# Side-chain replacements in an antibody Fv modelled against a Nif11 domain-containing protein

The target is a Nif11 domain-containing protein from Prochlorococcus.

Target sequence: MLHQADFLREVENSLSYKPYKESLLATCDENGVLTIEDANKMLADHGHDFEEVLEDPYDSDPIKLRERNAHELLAWLGY

Starting Fv, with heavy and light chains each numbered sequentially: VH: QVQLVESGAEVKKPGSSVKVSCKASGGTFSRYIVSWVRQAPGRGLEWMGRFDFRSGGTNYAQNFPGRVTITADKSTSTVYMELRSLTSDDTAVYYCARFKGPSELGVWGQGTMVTVSS VL: AIRMTQSPSTLSASVGDRVTITCRASQTIDYDVAWYQQKPGKAPKLLIYDTDYLESGVPSRFSGSGSGTEFTLTISSLQPDDFATYYCQQVDDDLILTFGQGTRLEIK

Co-folded model of the target and the binder:
């Protein structure tokens, strides 16, 4: 458990979230919205799905999450 | 709506310690990172440190060498900030704030005034 | 740590004016810049993050822009509710948060 938690924190910190975030924001449309395919891939790459996101939006706007807003999804994931 | 509720105002003597609490009301801290930020009267915002509920890890600002400890109680969704060896320069409002993403503080407590005087 | 320097320190303006507040970083940073509004006796309120993305519920007269070392907050037409102190903020690669020193926007 501690090793797993340390790994997750280290991945977030050591990979530098900024290049991934820049790349992700470049793929959205002019309104900051990701396609269904891109949003699902983004979540799946992090071990999540939209059911989880909408069940517990944390501090992200649930309307914006449902609309696949890239900024809100990135914030939800910790970017 | 989640609210961060901080403990009440404190008056302390120089050389003593203060411990401020911050509790999530209407929500939880379980996935969150919580920071403490202070503001001396008439001054700007000064980041003090953070606690990561996912990992249990902490990071501290260098301005408080060895004086700040941030701890948490996951079962009560409460984070604590203890500041030791108080001086009058530590008179400030102390805010807890919850990260939305890695760089932004989306939800703030109401602030706790700590006054250090002889 | 990266220093964030705001200008001006105080800005006097009238309702309806367009105002711009600038924040300069001591080295190149990405667009993870946030802006906060604070009124006397209140906690800061997040307005903008990721340089130009408005937090939900923030009026559209607020906008952000910038890259590299220079970032701006613009209010297109000041309203009475906008007279407050504004702070920029960034997080560096060591996860240290740095705020600008603040800009007090006051009624002319």
């Amino acid at each position: 458990m501690l090793h797993q938690a340390d790994f997750l924190r280290e991945v977030e910190n050591s990979l530098s979230y900024k290049p991934y975030k820049e790349s992700l924001l470049a793929t959205c449309d002019e309104n900051g919205v990701l396609t269904i395919e891109d949003a699902n891939k983004m979540l799946a790459d992090h071990g999540h799905d939209f059911e989880e996101v909408l069940e517990d939006p944390y501090d992200s706007d649930p309307i914006k999450l449902r609309e696949r807003n890239a900024h809100e999804l990135l914030a939800w994931l910790g970017y | 709506q989640v609210q961060l509720v901080e403990s009440g105002a404190e008056v302390k003597k120089p050389g003593s310690s203060v411990k401020v609490s911050c509790k999530a009301s209407g929500g939880t801290f379980s996935r969150y990172i919580v920071s403490w930020v202070r503001q001396a009267p008439g001054r700007g915002l000064e980041w003090m440190g953070r606690f990561d509920f996912r990992s249990g890890g902490t990071n501290y600002a260098q301005n408080f060498p060895g004086r700040v400890t941030i701890t948490a109680d996951k079962s009560t969704s409460t984070v604590y900030m203890e500041l030791r060896s108080l001086t009058s320069d530590d008179t400030a409002v102390y805010y807890c704030a919850r990260f939305k993403g890695p760089s932004e503080l989306g939800v703030w407590g109401q602030g706790t005034m700590v006054t250090v005087s002889s | 740590a990266i220093r964030m320097t705001q200008s001006p320190s105080t800005l006097s303006a009238s309702v309806g004016d367009r105002v711009t507040i600038t924040c300069r970083a001591s080295q190149t940073i990405d667009y993870d810049v946030a802006w906060y509004q604070q009124k006397p006796g209140k906690a800061p309120k997040l307005l903008i993050y990721d340089t130009d993305y408005l937090e939900s519920g923030v009026p559209s007269r607020f906008s952000g822009s910038g890259s590299g070392t220079e970032f701006t907050l613009t209010i297109s037409s000041l309203q009475p509710d906008d007279f407050a102190t504004y702070y920029c903020q960034q997080v560096d690669d060591d996860l240290i948060l740095t705020f600008g020193q603040g800009t007090r926007l006051e009624i002319k």

All structures and outcomes described here are computed predictions rather than measurements, and real binding may differ.

## 1. Light D30S

Light Asp30, in CDR-L1, rests against target Lys18 and lies near the like charge of target Glu22. With serine in its place, predicted binding is essentially unchanged, and the starting Fv remains the parent, the design on which each mutant is built. Serine keeps the Lys18 contact and removes the charge opposition, which seems to cost little in this setting.

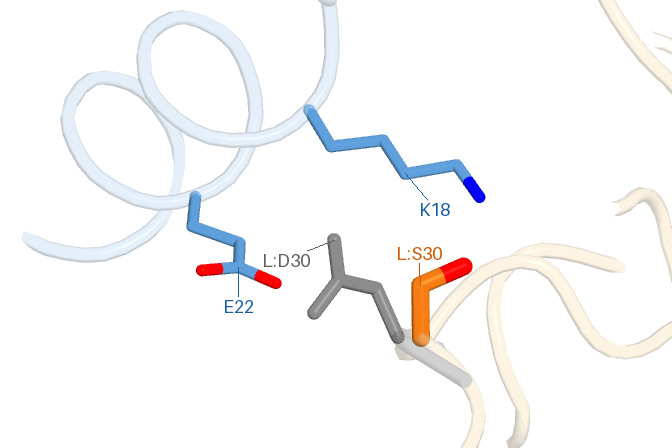
Light D30S beside target Lys18 and Glu22, with the old side chain gray, the new one orange and target residues blue. In every panel, a dashed line is a polar contact in that particular model; some don't hold up in repeat predictions, and the text doesn't count them.

## 2. Light Y53K

Light Tyr53, in CDR-L2, lies against target Asn69, His71 and Glu72 and hydrogen-bonds to Asn69 and Glu72. The lysine mutant is predicted to bind far more weakly and cannot be placed reliably on the target. Although lysine could in principle pair with Glu72, a flexible chain probably cannot replace the ring and its hydroxyl.

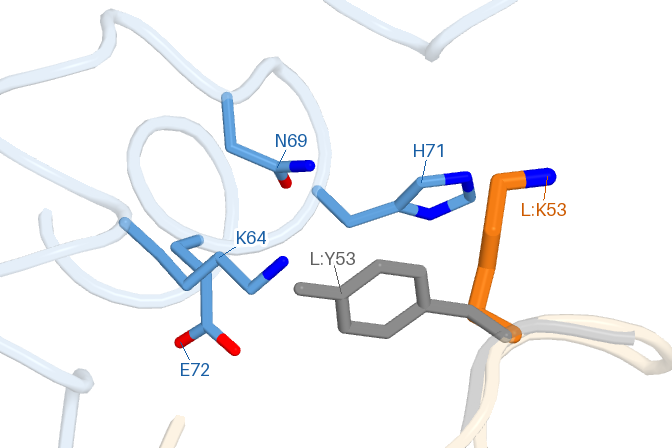
Light Y53K laid onto the parent's pose, with target Lys64, Asn69, His71 and Glu72.

## 3. Heavy E104Q with light Y53R/V91Y

Arginine replaces light Tyr53, glutamine replaces heavy Glu104, which grazes target Ala75, and tyrosine replaces light Val91, whose backbone hydrogen-bonds to target Lys18. Predicted binding is much weaker, with no dependable model of the complex. Losing Tyr53 could suffice, but the individual effects cannot be separated.

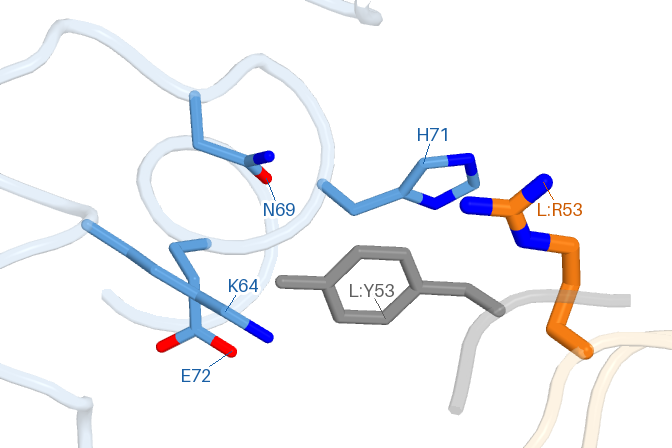
Light Y53R with target Lys64, Asn69, His71 and Glu72.

## 4. Heavy Y32V with light D32W/Y53K

Light Y53K returns alongside replacements in CDR-H1 and CDR-L1. Heavy Tyr32 contacts target Tyr58 and Asp59, while light Asp32 hydrogen-bonds to target Tyr17 and forms a salt bridge with Lys21. This mutant is expected to bind far more weakly, and its placement is uncertain. Since Y53K is very damaging alone, little can be concluded about the valine or tryptophan.

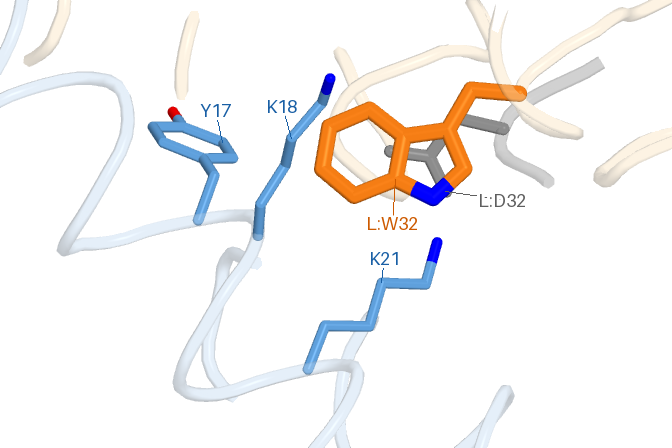
Light D32W with target Tyr17, Lys18 and Lys21.

## 5. Light Y53W

Tryptophan puts a larger aromatic group where light Tyr53 meets target Asn69, His71 and Glu72. The mutant is predicted to bind much more weakly. The indole touches target Asn31, Gly32, Asn69 and His71, and light Tyr49 gains contact with His71, but the hydrogen bonds from position 53 disappear. Broader contact apparently does not compensate for them.

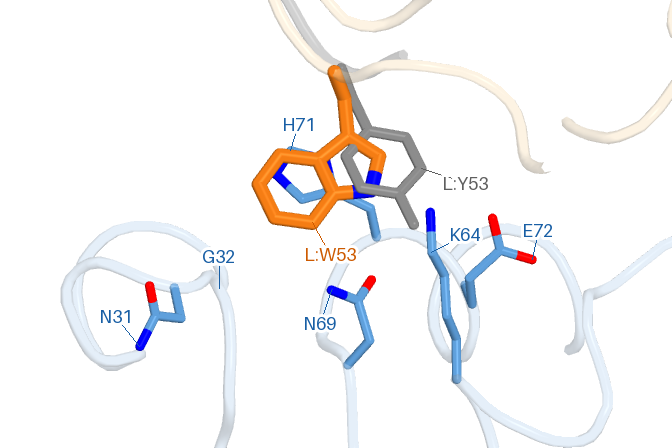
Light Y53W among target Asn31, Gly32, Asn69, His71 and Glu72.

## 6. Heavy R98W with light Y49W/V91F

In the parent, heavy Arg98 of CDR-H3 forms a salt bridge with target Asp59, light framework Tyr49 hydrogen-bonds to target Glu72, and the light Val91 backbone bonds to target Lys18. With these aromatic replacements, the Fv is predicted to bind more weakly.

The Fv shifts, with heavy Trp98 against Asp59, light Trp49 against target His71, Glu72 and Ala75, and light Phe91 making no persistent contact. New hydrogen bonds form elsewhere, but light Asp32 loses its bond to target Tyr17. Exchanging polar pairings for bulk is a plausible collective cause.

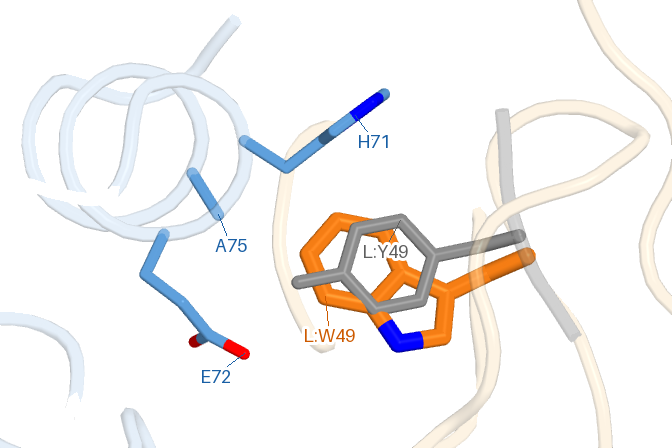
Light Y49W with target His71, Glu72 and Ala75.

## 7. Light Y53E

Glutamate replaces light Tyr53, the hydrogen-bond partner of target Asn69 and Glu72. Far weaker binding is predicted, and no trustworthy arrangement emerges. Repulsion from Glu72 may contribute, but lysine also fares badly, so the missing tyrosine is the likelier common cause.

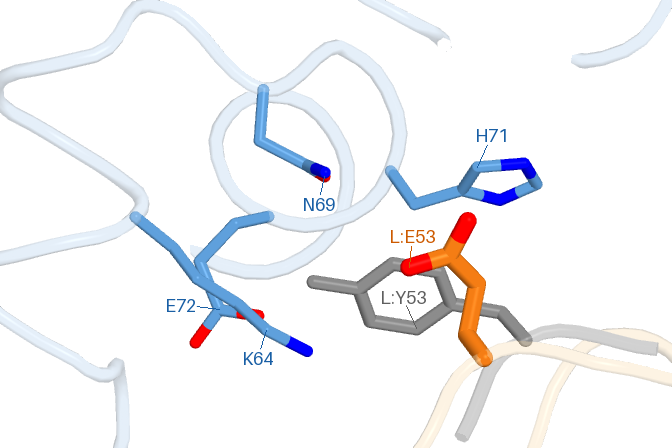
Light Y53E with target Lys64, Asn69, His71 and Glu72.

## 8. Heavy R98Y

Heavy Arg98, the salt-bridge partner of target Asp59, is now replaced alone. The mutant is predicted to bind more weakly. Tyrosine touches and hydrogen-bonds to Asp59, but the Fv moves, parting heavy Tyr32 from Asp59 and breaking the bond between light Tyr49 and target Glu72. As with tryptophan, a neutral ring seems a poor substitute for the positive charge.

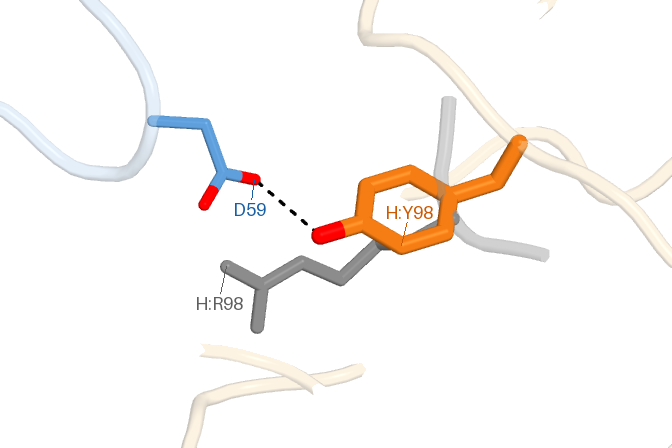
Heavy R98Y with target Asp59.

## 9. Heavy F99L with light Y31R/Y53F

Heavy Phe99 only brushes target Asp59, light Tyr31 lies against target Lys21 and Glu22, and Y53F removes the hydrogen-bonding hydroxyl of light Tyr53. The combination is predicted to bind far more weakly and yields no reliable complex. This fits a role for the hydroxyl, although the accompanying replacements could also be responsible.

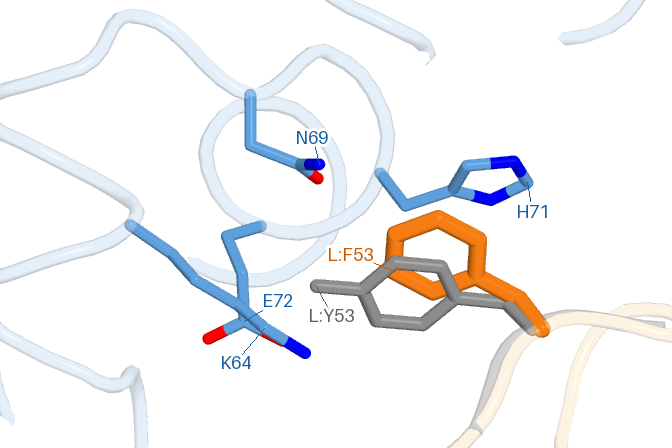
Light Y53F with target Lys64, Asn69, His71 and Glu72.

## 10. Heavy K100I with light Y31L/Y53H

Heavy Lys100 forms a salt bridge with target Glu72 and touches Asp59 and Ala75. It becomes isoleucine, while light Tyr31 and Tyr53 become leucine and histidine. Modelled binding is much weaker, and the contacts cannot be read with confidence. Depriving Glu72 of lysine and tyrosine together is a likely contributor.

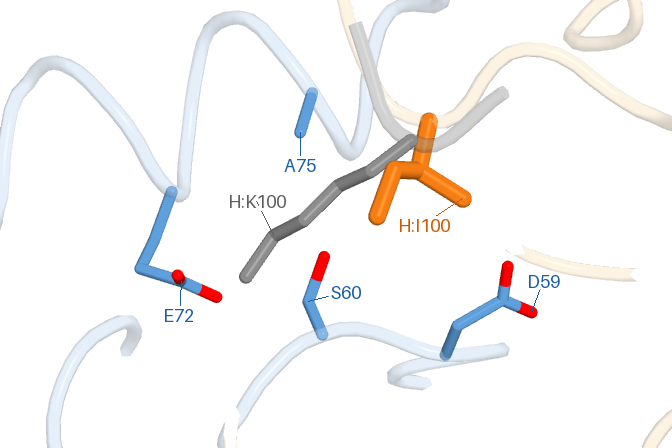
Heavy K100I with target Asp59, Ser60, Glu72 and Ala75.

## 11. Heavy G57T/P102I with light V91I

Heavy Gly57 in CDR-H2 has no lasting target contact, heavy Pro102 in CDR-H3 sits against target Tyr17, Gly78 and Tyr79, and light Val91 in CDR-L3 bonds through its backbone to target Lys18. The mutant is predicted to bind far more tightly and becomes the parent, carrying all three replacements forward.

Heavy Ile102 still contacts Tyr17 and Tyr79 and adds a main-chain hydrogen bond with the Tyr79 backbone. Heavy Thr57 stays clear of the target, and light Ile91 only grazes Tyr17 and Lys18. Replacing proline frees the backbone and supplies an amide hydrogen, which may explain the gain, though no mutant isolates P102I.

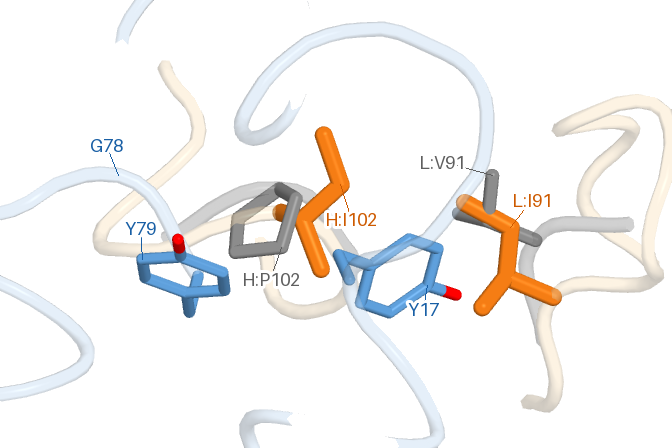
Heavy P102I and light V91I with target Tyr17, Gly78 and Tyr79.

## 12. Light D50A

Light Asp50, in CDR-L2, makes a salt bridge with target Lys21 and a hydrogen bond to His71. The alanine mutant is predicted to bind far more weakly than the new parent. Alanine still touches His71, but both polar links vanish, the Fv shifts, and light Asp32 and Tyr53 lose bonds to target Tyr17 and Asn69, respectively. The carboxylate probably anchors the light chain across the helices bearing Lys21 and His71.

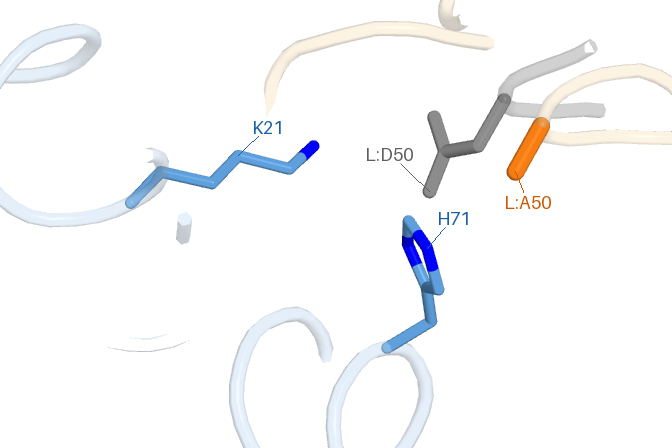
Light D50A with target Lys21 and His71.

## 13. Heavy G101D with light Y31D/I91M

Heavy Gly101 skims target Ala75, Gly78 and Tyr79. Light Tyr31 covers target Lys21, Glu22 and Leu25 and bonds to the Glu22 backbone, while light Ile91 makes only marginal contact. Much weaker binding is predicted for this mutant.

Heavy Asp101 presses on the residues that glycine skimmed, light Asp31 disengages, and light Met91 remains marginal. Crowding at heavy 101, the lost light Tyr31 ring, or both could account for the result.

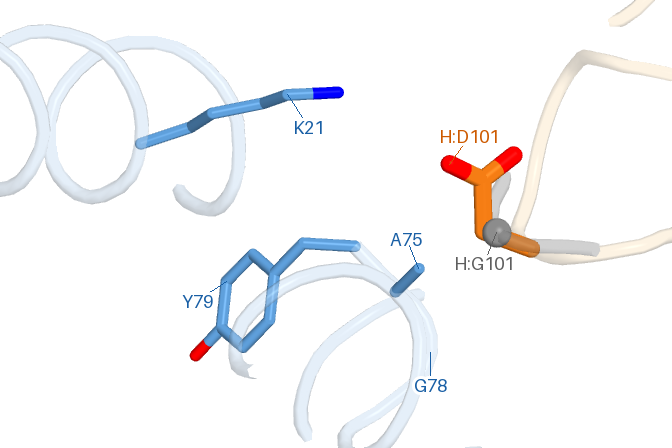
Heavy G101D with target Lys21, Ala75, Gly78 and Tyr79.

## 14. Heavy R31F

Heavy Arg31, in CDR-H1, lies against target Tyr58 and Trp76 and hydrogen-bonds to the Trp76 backbone. With phenylalanine, the Fv is expected to bind more weakly. The ring touches target His3 instead, suggesting that the original site suits a long, flexible hydrogen-bond donor.

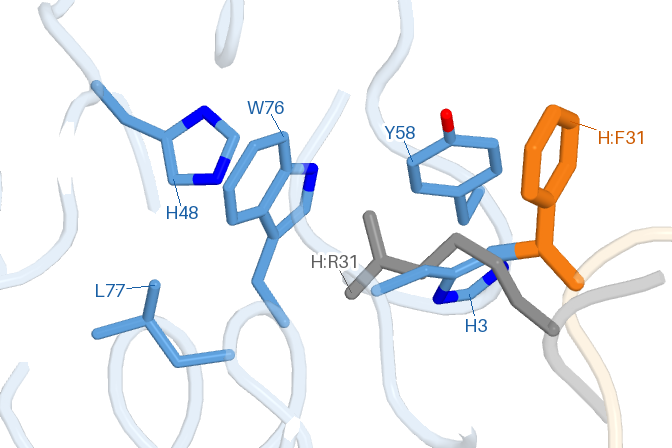
Heavy R31F with target His3, Tyr58 and Trp76.

## 15. Light D30S

In the current parent, light Asp30 forms a salt bridge with target Lys18 while remaining close to Glu22. Here the serine mutant is predicted to bind more tightly and becomes the parent.

Serine stays against Lys18, giving up the salt bridge along with the repulsion, and light Asp32 gains packing against target Tyr17. Relief of repulsion may let CDR-L1 settle better in this background. The same replacement is neutral in the starting Fv, however, and the contacts do not fully explain the difference.

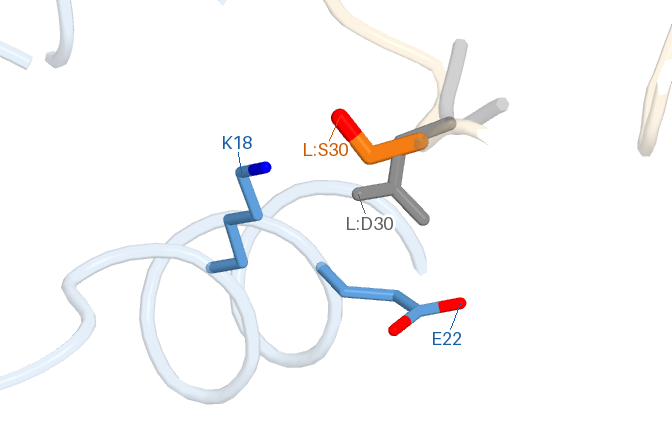
Light D30S with target Lys18 and Glu22.

## 16. Heavy G101M

Heavy Gly101, in glancing contact with target Ala75, Gly78 and Tyr79, is replaced alone. The mutant is predicted to bind far more weakly, so the parent stands. Methionine reaches target Lys21, Ala75 and Tyr79, but the Fv is displaced, and heavy Lys100 trades packing against target Asp59 for a bond to its backbone. The aspartate-containing mutant shows the same trade, suggesting little room for a side chain here.

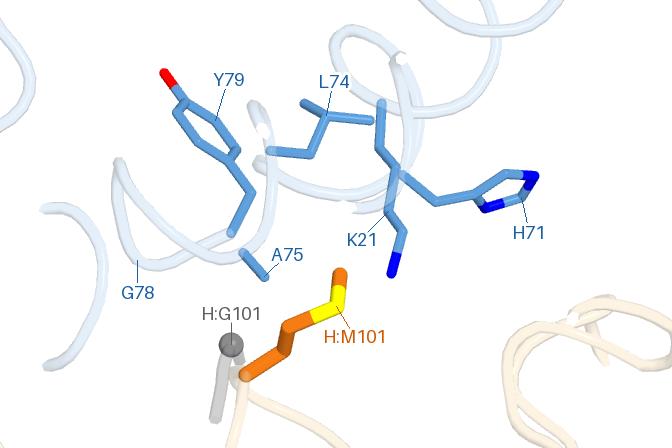
Heavy G101M with target Lys21, Ala75, Gly78 and Tyr79.

## The resulting design and what the predictions favor

The best design carries heavy G57T/P102I and light D30S/V91I, and is predicted to bind far more tightly than the starting Fv.

Final sequence: VH: QVQLVESGAEVKKPGSSVKVSCKASGGTFSRYIVSWVRQAPGRGLEWMGRFDFRSGTTNYAQNFPGRVTITADKSTSTVYMELRSLTSDDTAVYYCARFKGISELGVWGQGTMVTVSS VL: AIRMTQSPSTLSASVGDRVTITCRASQTISYDVAWYQQKPGKAPKLLIYDTDYLESGVPSRFSGSGSGTEFTLTISSLQPDDFATYYCQQIDDDLILTFGQGTRLEIK

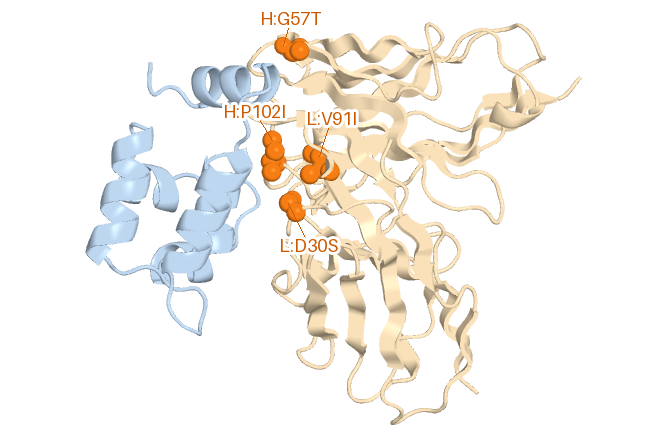
The final complex, with the target pale blue, the Fv pale orange and side chains that differ from the start as orange spheres.

The predictions favor a binder that matches the target's charges locally. Basic side chains at heavy 98 and 100 meet target Asp59 and Glu72, while aspartates at light 32 and 50 meet target Lys21, and light Asp93 meets Lys18. At light 30, near both target Lys18 and Glu22, neutral serine does as well as aspartate or better.

Around these pairs, the models favor tyrosine at light 53, where every mutant lacking it fares far worse, and arginine at heavy 31. Tyrosines at light 31 and heavy 32 provide further packing, although neither is tested alone. In CDR-H3, they favor glycine at heavy 101 and, with its accompanying replacements, isoleucine at heavy 102 against target Tyr17 and Tyr79.

The predictions argue against adding bulk at heavy 101, removing the light Asp50 carboxylate, and exchanging well-placed salt bridges or hydrogen bonds for aromatic surface.